User: The target is YCII-related domain-containing protein, and the binder is a nanobody. Each chain is numbered sequentially from its first residue.
Target sequence: MFVLELSYTAPLEAVDALLPDHVAWLDGLYEQGVFLASGRKEPREGGVILAVAGDRARIEEITAGDPFVRAGVCAYRVTEFVATKTAPGLERYRETLG
Starting nanobody: QVQLQESGGGLVQAGGSLRLSCAASGRTDGILWMGWFRQAPGKEREFVAAVLFKIDKAYNADSVKGRFTISRDNAKNTVSLQMNSLKPEDTAVYYCAANVRGPNSYDSDLYWGQGTQVTVSS

Computed backbone of the complex, before any changes:
């Protein structure tokens, strides 16, 4: 499982102009079952995405396709973790240490 | 290390035009965007316009859309701000800014020029 931390590197006006394209990209990855949850950081300096499918190489390929990355208005930090515990109702996402 | 040098400020009557220029020097190959901010006395610095270098696309604040045009000289790390139909409300110190890629993939550094005064008389 992956935490995708997005940080803005451009003025919010440029980010806002690209936001519809970014949301369309998010919607595609939600439909594929890759993303579970995402949201805006507080304060508004970027966002966070929880990815539940793929390996590190696939996740890095996915983030490179983000319209924000393609335009140079953000950068990603990708953290991988093994989700050995989940809330009730999310057991299908639970992982085991190898 | 990026240094920014502004030019082109001055006094102009309302309805007039000015062209500001900003040249970047030093370590310029990592510039993500260049642009302009302004600060009027007693107010916070506000965004005016920027060019994203990766896609060569300009963005303007709503308050200056249709009046100000930012452009980039592709042969130089220079951006210009053409300011038309100037109003007394445009009176401010105008600062050039550059955002430069930092040493890792999620850092960047913001550099500022010294500022140039634009005064629009009624």
């Amino acid at each position: 499982m992956f935490v995708l931390e997005l940080s803005y590197t451009a003025p919010l006006e440029a980010v806002d102009a690209l936001l519809p394209d970014h949301v369309a990209w998010l919607d595609g990855l939600y439909e594929q079952g890759v993303f579970l949850a995402s949201g805006r950081k507080e304060p508004r300096e970027g966002g966070v995405i929880l990815a539940v499918a793929g390996d590190r190489a696939r996740i890095e390929e996915i983030t490179a396709g983000d319209p924000f990355v393609r335009a140079g208005v953000c950068a990603y930090r990708v953290t991988e973790f093994v989700a050995t515990k989940t809330a009730p109702g999310l057991e299908r996402y639970r992982e085991t240490l190898g | 290390q990026v240094q920014l040098q502004e030019s082109g400020g001055g006094l102009v009557q309302a309805g007039g035009s000015l062209r500001l220029s900003c040249a970047a020097s030093g370590r310029t190959d990592g510039i993500l965007w260049m642009g302009w901010f302004r600060q009027a006395p007693g107010k916070e610095r506000e965004f005016v316009a920027a060019v994203l270098f990766k896609i060569d696309k300009a963005y303007n604040a709503d308050s200056v859309k249709g009046r100000f045009t930012i452009s980039r000289d592709n042969a130089k790390n220079t951006v210009s701000l053409q300011m038309n139909s100037l109003k007394p409300e445009d009176t401010a110190v105008y600062y050039c800014a550059a955002n430069v890629r930092g040493p890792n993939s999620y850092d960047s550094d913001l550099y500022w020029g010294q500022g140039t005064q634009v005064t629009v008389s009624s």
The structures here are models, and every verdict on binding is a computed one too, drawn from how a structure prediction model scores the interface; nothing is measured. In round one, the edit is Trp33→Phe/Asn99→His. Relative to the starting design, would it be expected to raise or lower binding to the target?

Advisor: Lower it, most likely, and by a large margin. Trp33, in CDR1, hydrogen-bonds through its side chain to the backbone of the target's Thr9 and lies against Ala10 and Pro11. Asn99, in CDR3, only grazes Thr9. The model finds no reliable placement for the variant, so its new contacts can't be read. One likely factor is that Phe stays aromatic but can't make Trp's hydrogen bond. The share owed to His99 is unknown, and the starting design remains the current lead.

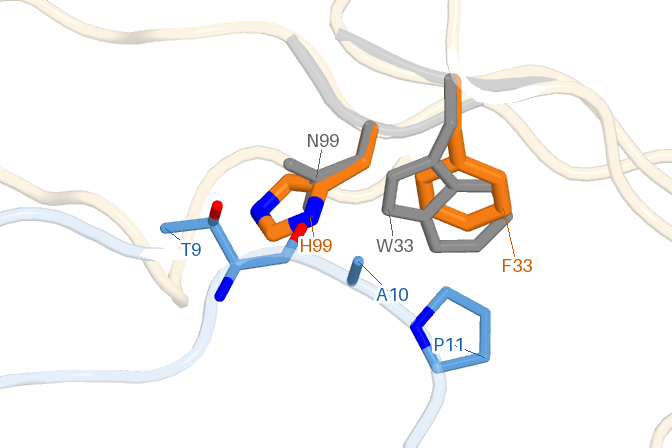
Trp33→Phe/Asn99→His laid onto the earlier design's pose, near target residues Thr9, Ala10 and Pro11 (old side chains gray, new ones orange, target blue). Only one of the repeated predictions is pictured each time, with dashes for its possible hydrogen bonds; the text follows the consensus of the predictions, so the two can differ.

User: Round two is Tyr59→Arg/Tyr106→Thr. Would that hurt how this binder sticks to the target?

Advisor: Yes, it's predicted to hurt badly. Tyr59, in CDR2, rests on the target's Ala14 and Ala17, while Tyr106, in CDR3, covers Arg77. With both replaced, the predicted pose is too uncertain to show what Arg59 or Thr106 touches. Arg puts a charge where the target offers two small nonpolar alanines, and Thr gives up an aromatic ring beside Arg77. Either could contribute, and the pair can't be separated. The lead is unchanged.

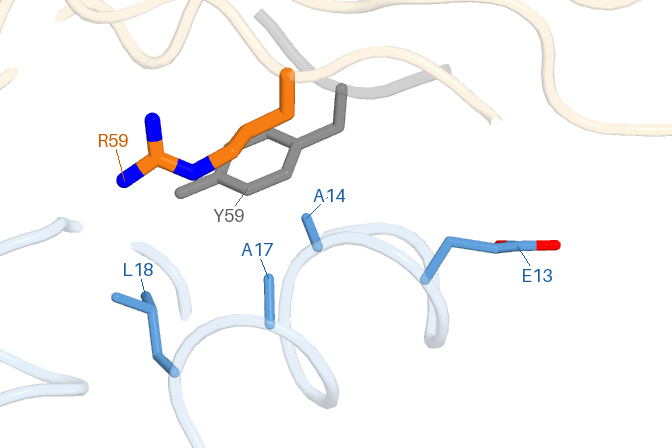
Tyr59→Arg, with target residues Glu13, Ala14, Ala17 and Leu18.

User: Next comes Ala50→Asp/Tyr106→Trp. State whether it is favourable or unfavourable for binding.

Advisor: Unfavourable, strongly so by prediction. Ala50, in CDR2, makes only slight contact with the target's Pro11, and Tyr106 sits on Arg77. The model doesn't commit to a binding pose for the variant, so neither new side chain has dependable contacts. Asp50 is a plausible culprit, since it brings a charge towards a nonpolar proline, whereas Trp106 at least keeps an aromatic ring. That is only an inference, as the two edits arrive together. Neither is kept.

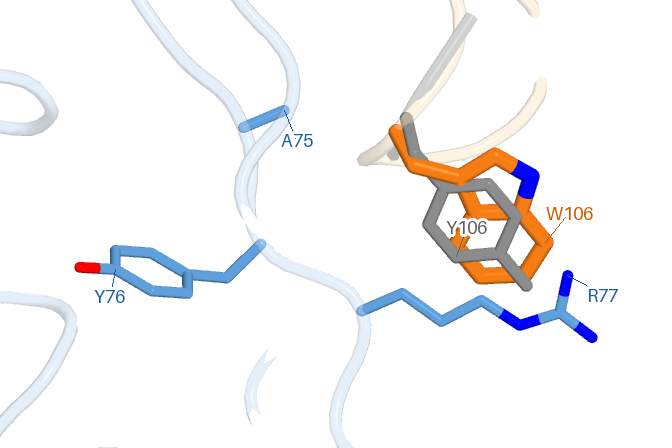
Tyr106→Trp, with target residues Ala75, Tyr76 and Arg77.

User: Round four tries Leu52→Asn/Ser105→Asp. How does this variant fare against the target compared with the current lead?

Advisor: It fares much worse, according to the prediction. Leu52, in CDR2, lies against the target's Ala14 and Val73, a nonpolar pairing. Ser105, in CDR3, lightly meets Ala75 and Tyr76. The variant's placement is unresolved, so what replaces those contacts is unknown. Asn is polar and suits Ala14 and Val73 less well than Leu, which may explain part of the loss. Asp105 adds a charge of its own, with an effect that can't be isolated. The lead stands.

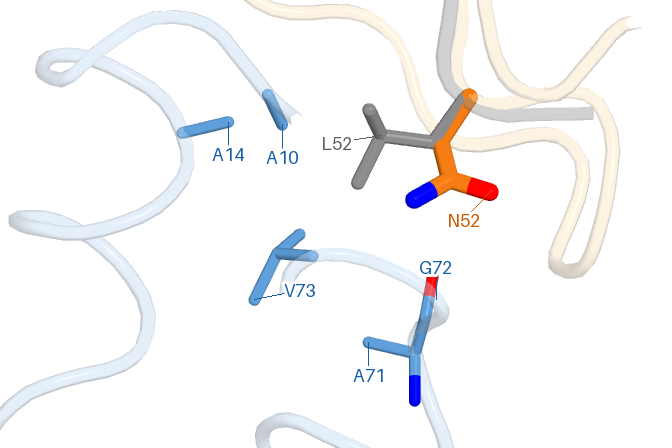
Leu52→Asn laid onto the earlier design's pose, with target residues Ala10, Ala14, Ala71, Gly72 and Val73.

User: Now two close substitutions, Ile55→Leu/Tyr59→Phe. Would you be able to tell me whether they damage the interface between this binder and the target?

Advisor: Yes, binding likely suffers, though less severely than in the rounds so far. Both residues belong to CDR2: Ile55 rests on the target's Ala71, and Tyr59 on Ala14 and Ala17. No trustworthy arrangement emerges for Leu55 or Phe59. Both replacements remain nonpolar, so polarity alone doesn't account for the drop, and the old contacts don't say which change matters more. Ile55 and Tyr59 both stay.

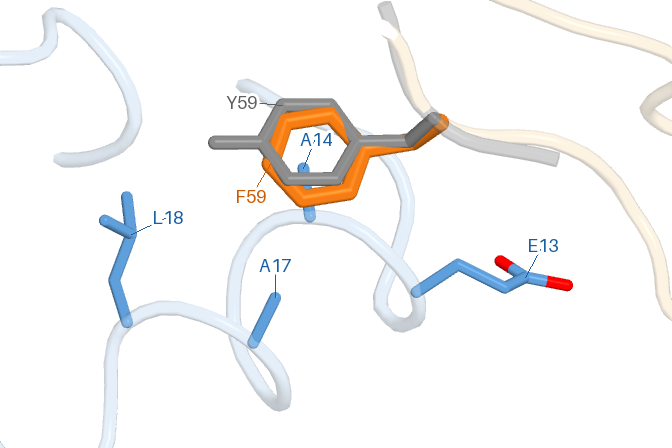
Tyr59→Phe, with target residues Glu13, Ala14, Ala17 and Leu18.

User: Round six is Lys54→Tyr/Ser108→Thr. How does it look for binding?

Advisor: Poor; predicted binding deteriorates. Lys54, in CDR2, uses its side chain to hydrogen-bond to the backbone of the target's Val69, and also lies along Arg70 and Ala71. Ser108, in CDR3, scarcely meets Thr9. The modelled complex is too uncertain to say what Tyr54 and Thr108 do instead. Swapping Lys for Tyr removes a long, charged side chain with an established role, so that is a reasonable suspect, but Thr108 isn't cleared. The lead doesn't change.

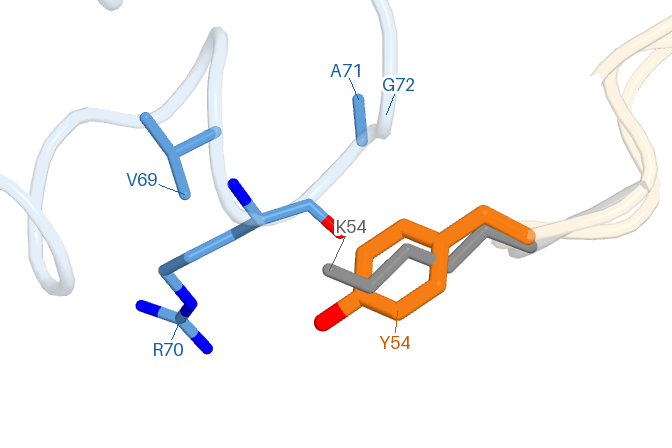
Lys54→Tyr laid onto the earlier design's pose, with target residues Val69, Arg70, Ala71 and Gly72.

User: Leu52 comes up again in round seven, with Leu52→Tyr/Ser108→Phe. Would this be expected to raise or lower binding?

Advisor: Lower it, most likely, and substantially. Leu52 holds its nonpolar contact with the target's Ala14 and Val73, and Ser108 has its light touch on Thr9. Once again the new contacts are out of reach, because the predicted placement isn't dependable. Both replacements are much larger than the residues they displace, so crowding is a fair guess, though it can't be pinned on one position. Leu52 and Ser108 are retained.

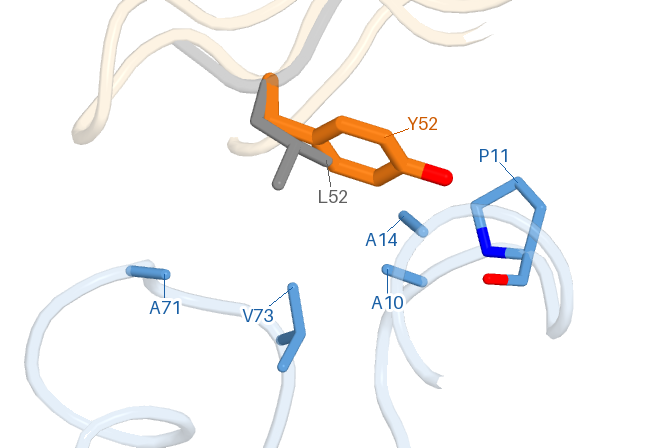
Leu52→Tyr laid onto the earlier design's pose, with target residues Ala10, Pro11, Ala14, Ala71 and Val73.

User: What about a nonpolar alternative, Ala50→Met/Leu52→Met? Would it hurt how the binder sticks?

Advisor: Yes, it's predicted to hurt, to a plain rather than drastic degree. Ala50 only brushes the target's Pro11, while Leu52 makes the firmer contact with Ala14 and Val73. The model can't settle where the two methionines go. Met is nonpolar, so loss of greasy character isn't the obvious problem; Met50 is much bulkier than Ala, which may matter more. The design to beat is still the starting one.

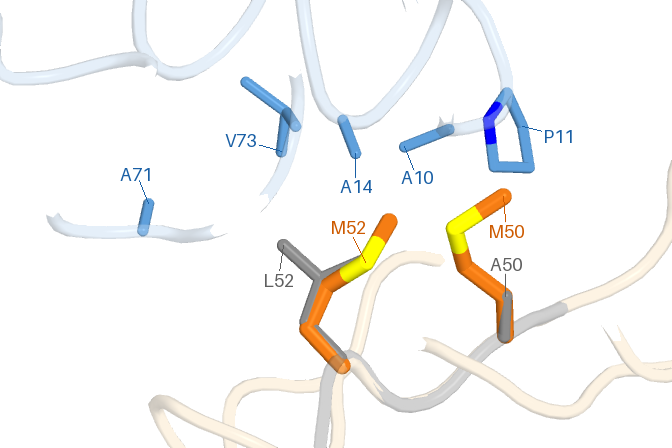
Ala50→Met/Leu52→Met laid onto the earlier design's pose, with target residues Ala10, Pro11, Ala14, Ala71 and Val73.

User: Round nine goes smaller at position 52, with Leu32→Met/Leu52→Ala. Favourable or unfavourable?

Advisor: Unfavourable, and the predicted drop is large. Leu32, in CDR1, has little more than a glancing contact with the target's Thr9; Leu52 covers Ala14 and Val73. The variant's pose is unclear, leaving its contacts undefined. Ala52 is nonpolar but short, so it probably leaves some of the surface by Ala14 and Val73 uncovered. Met32 may add to the loss or may not. Both leucines remain in the lead.

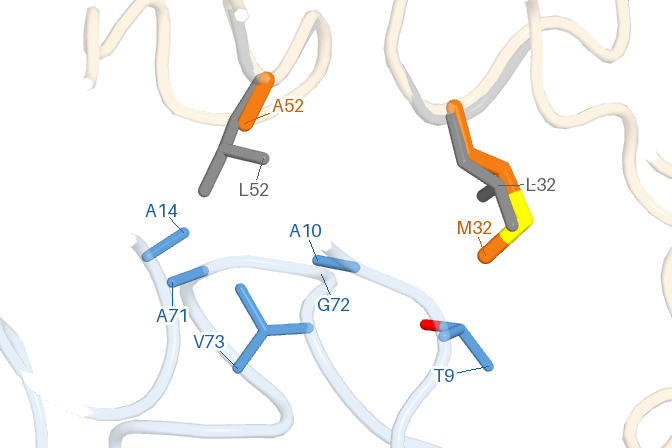
Leu32→Met/Leu52→Ala laid onto the earlier design's pose, with target residues Thr9, Ala10, Ala14, Ala71, Gly72 and Val73.

User: Round ten pairs Trp33→Met with Tyr106→Gln. How does the variant fare against the current lead?

Advisor: It fares far worse in the prediction. The edit removes two aromatic residues at once: Trp33, with its hydrogen bond to the backbone of the target's Thr9 and its contact with Ala10 and Pro11, and Tyr106, which lies on Arg77. No replacement contacts can be assigned with confidence. Met can't supply Trp's hydrogen bond, and Gln has no ring to set against Arg77, so both changes are plausible contributors. Neither goes forward.

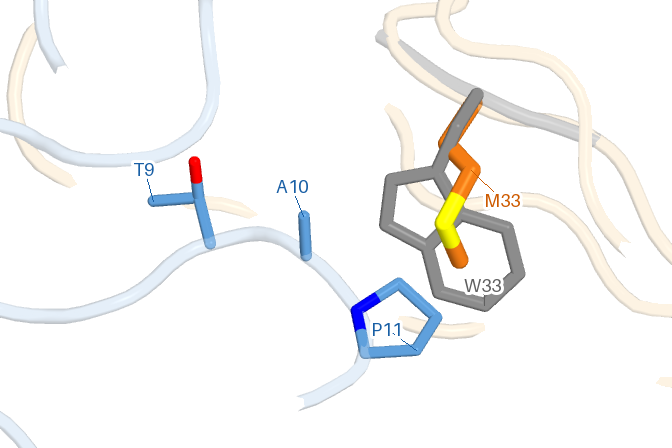
Trp33→Met laid onto the earlier design's pose, with target residues Thr9, Ala10 and Pro11.

User: Next is Phe53→Trp/Arg101→Ala. Does it damage the interface between binder and target?

Advisor: Yes, binding likely suffers. Phe53, in CDR2, and Arg101, in CDR3, have no steady contact with the target in the lead, and the variant's own placement is too doubtful to reveal any new ones. The contacts therefore don't explain this result. An indirect effect on the loops is possible, but nothing here demonstrates it. Phe53 and Arg101 are kept.

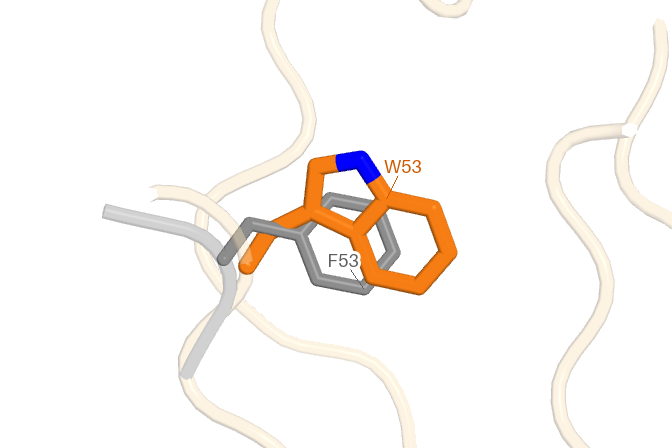
Phe53→Trp laid onto the earlier design's pose, where no target residue is close enough to be drawn.

User: Round twelve is Ala50→Ser/Tyr106→Lys. How does that look for binding?

Advisor: Poor; computed binding gets worse. Ala50 sits lightly near the target's Pro11, and Tyr106 lies on Arg77. The new side chains have no reliable position. Lys106 would bring a positive charge towards the positively charged Arg77 and lose the aromatic ring, which makes it the likelier problem. Ser50 is a small change by comparison, though its effect isn't separated. The lead holds its place.

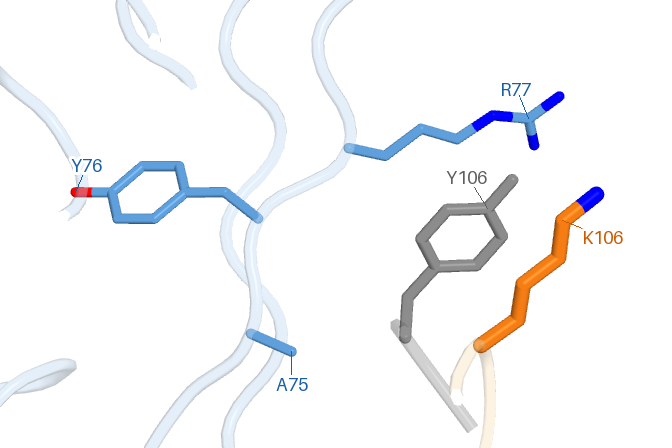
Tyr106→Lys laid onto the earlier design's pose, with target residues Ala75, Tyr76 and Arg77.

User: Then Lys54→Gln/Ile55→Val. Is this expected to raise or lower binding?

Advisor: Lower it, most likely, by a clear amount. These CDR2 neighbours work side by side: Lys54 hydrogen-bonds to the backbone of the target's Val69 and lies along Arg70 and Ala71, while Ile55 also rests on Ala71. What Gln54 and Val55 would touch remains unresolved. Gln is polar but shorter and uncharged, and Val is slightly smaller than Ile, so reduced reach is one possible reason. Lys54 and Ile55 stay.

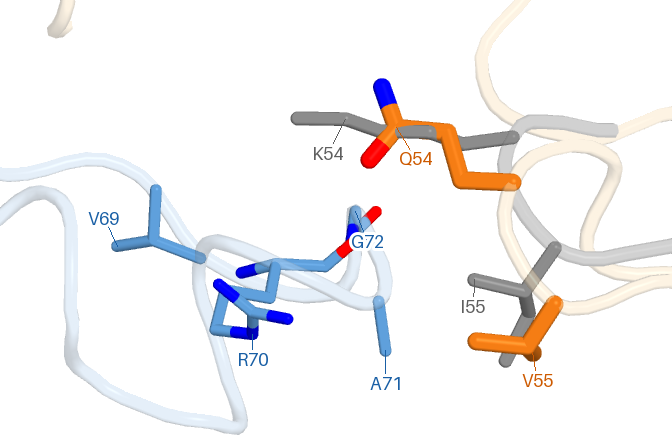
Lys54→Gln/Ile55→Val, with target residues Val69, Arg70, Ala71 and Gly72.

User: Round fourteen brings Trp106 back with a different partner: Leu32→Asp/Tyr106→Trp. Would it hurt how this binder sticks to the target?

Advisor: No, it should help, actually, and the predicted gain is large. Leu32 merely skims the target's Thr9, whereas Asp32 makes fuller contact with Gly72. Trp106 stays on Arg77, as Tyr106 did. The gain comes even though Lys54 loses its hydrogen bond to the backbone of Val69. An acidic residue may suit a site that contains Arg70 and Arg77, and Trp offers a larger aromatic surface, but the pair shares the credit. Both edits are carried forward in a new lead.

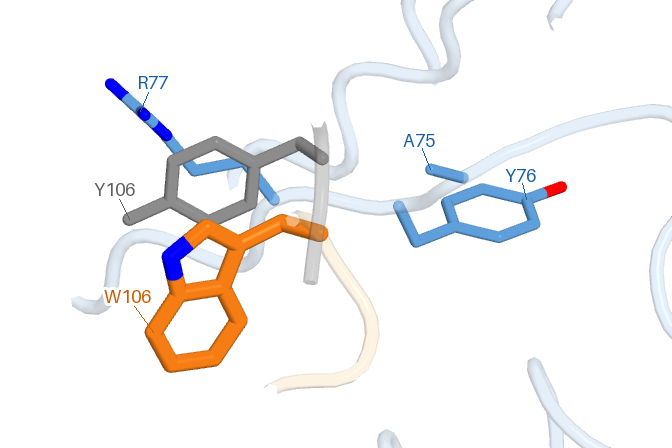
Tyr106→Trp, with target residues Ala75, Tyr76 and Arg77.

User: Building on that lead, round fifteen is Leu52→Gly/Tyr59→Lys. Favourable or unfavourable?

Advisor: Unfavourable, with a large predicted loss. Leu52 covers the target's Ala14 and Val73, and Tyr59 covers Ala14 and Ala17, so both edits strike the same nonpolar area. The variant has no pose firm enough to read. Gly has no side chain to offer, and Lys places a charge near alanines; either or both could be responsible. The lead keeps Leu52 and Tyr59, along with Asp32 and Trp106.

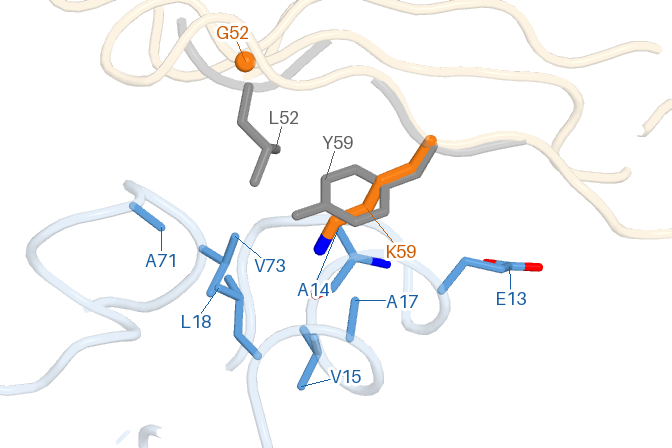
Leu52→Gly/Tyr59→Lys laid onto the earlier design's pose, with target residues Glu13, Ala14, Val15, Ala17, Leu18, Ala71 and Val73.

User: Round sixteen revisits both newer residues, with Asp32→Arg/Trp106→Met. How does it fare against the current lead?

Advisor: It fares much worse, by prediction, although this time its contacts are visible. Arg32 leaves the target's Gly72 for Thr9. Met106 touches Ser7, Ala75, Tyr76 and Arg77, more residues than Trp106 reaches, and Lys54 regains its hydrogen bond to the backbone of Val69. Counting contacts would therefore mislead here. The reversal of charge at 32 and the loss of the aromatic ring at 106 are likelier reasons, unseparated. Asp32 and Trp106 remain.

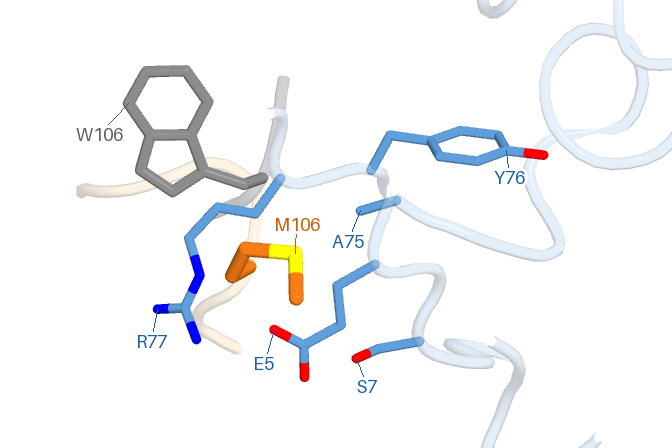
Trp106→Met, with target residues Glu5, Ser7, Ala75, Tyr76 and Arg77.

User: Now Tyr59→Leu/Ser105→Pro. Does this damage the interface?

Advisor: No, it likely benefits binding, by a plain margin. Leu59 keeps the contact with the target's Ala14 but gives up Ala17, and Pro105 meets Ala75 and Tyr76 as lightly as Ser105 did. The contacts alone don't explain the gain. Leu is a nonpolar match for Ala14, and Pro is a more rigid residue that could steady CDR3, but neither idea is isolated. Both edits join Asp32 and Trp106 in the new lead.

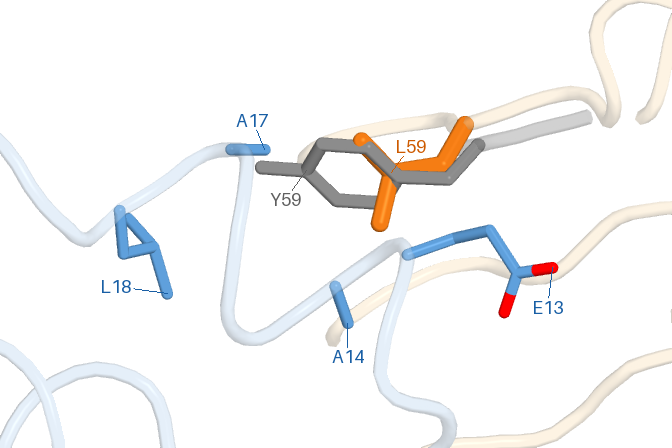
Tyr59→Leu, with target residues Glu13, Ala14, Ala17 and Leu18.

User: Round eighteen puts two tyrosines into CDR3: Arg101→Tyr/Ser108→Tyr. How does it look for binding?

Advisor: Poor; binding is predicted to deteriorate. Tyr101 gains a hydrogen bond to the backbone of the target's Cys74, where Arg101 had no steady contact, and Tyr108 lies on Thr9, which Ser108 hardly reached. These added contacts don't explain the loss. Two bulky rings might disturb the loop, but that is a guess. Arg101 and Ser108 are kept.

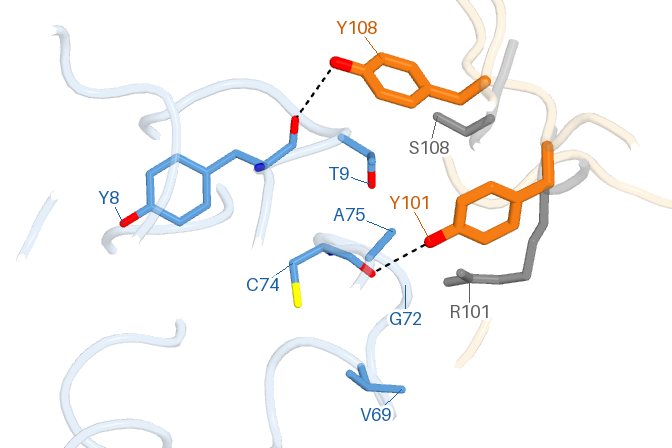
Arg101→Tyr/Ser108→Tyr, with target residues Tyr8, Thr9, Val69, Gly72, Cys74 and Ala75.

User: Round nineteen is Gly30→Ser/Asn104→Arg. Is it expected to raise or lower binding?

Advisor: Neither; it would likely leave binding about the same. Gly30, in CDR1, and Asn104, in CDR3, have no steady contact with the target, and neither do Ser30 and Arg104. That fits the flat result, since the direct interface gains and loses nothing at these positions. The edit isn't carried forward.

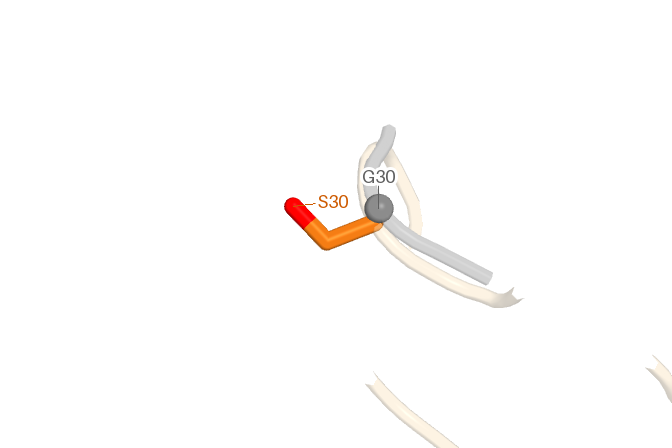
Gly30→Ser, where no target residue is close enough to be drawn.

User: Which design stands at the end, and how does it differ from the start?

Advisor: The lead from round seventeen is the overall best, with predicted binding far better than the starting design's. It carries Leu32→Asp, Tyr59→Leu, Ser105→Pro and Tyr106→Trp.
Final nanobody: QVQLQESGGGLVQAGGSLRLSCAASGRTDGIDWMGWFRQAPGKEREFVAAVLFKIDKALNADSVKGRFTISRDNAKNTVSLQMNSLKPEDTAVYYCAANVRGPNPWDSDLYWGQGTQVTVSS

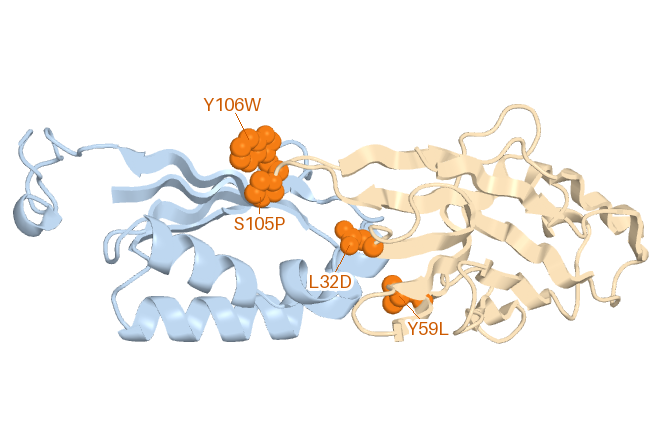
The whole final complex, with the target pale blue, the binder pale orange, and the side chains that differ from the start as orange spheres.

User: So what does this target want from a binder?

Advisor: The predictions favor a mostly nonpolar face with a few specific polar and aromatic points. Leu52 belongs against the target's Ala14 and Val73: Asn, Tyr, Met, Ala and Gly all appear in losing pairs. Ile55 covers Ala71, and even Leu or Val there comes with a loss. At 59, a nonpolar residue facing Ala14 looks suitable. Leu is in the best design, Arg and Lys are in losing pairs, and Phe's loss, shared with Leu55, leaves some doubt.

Trp33 is worth keeping for its hydrogen bond to Thr9 and its cover over Ala10 and Pro11. Lys54 is worth keeping beside Arg70 and Ala71, though its hydrogen bond to Val69 isn't essential to a good prediction. Position 106 favors an aromatic residue on Arg77, with Trp in the best design; Thr, Gln, Lys and Met all come with losses. Asp32, beside Gly72, looks better than Arg.

It seems wise to avoid charge or bulk at 50 and larger residues at 108, and not to chase extra contacts for their own sake. Nearly all of this rests on paired edits, so single changes at these positions would be the clearest next test.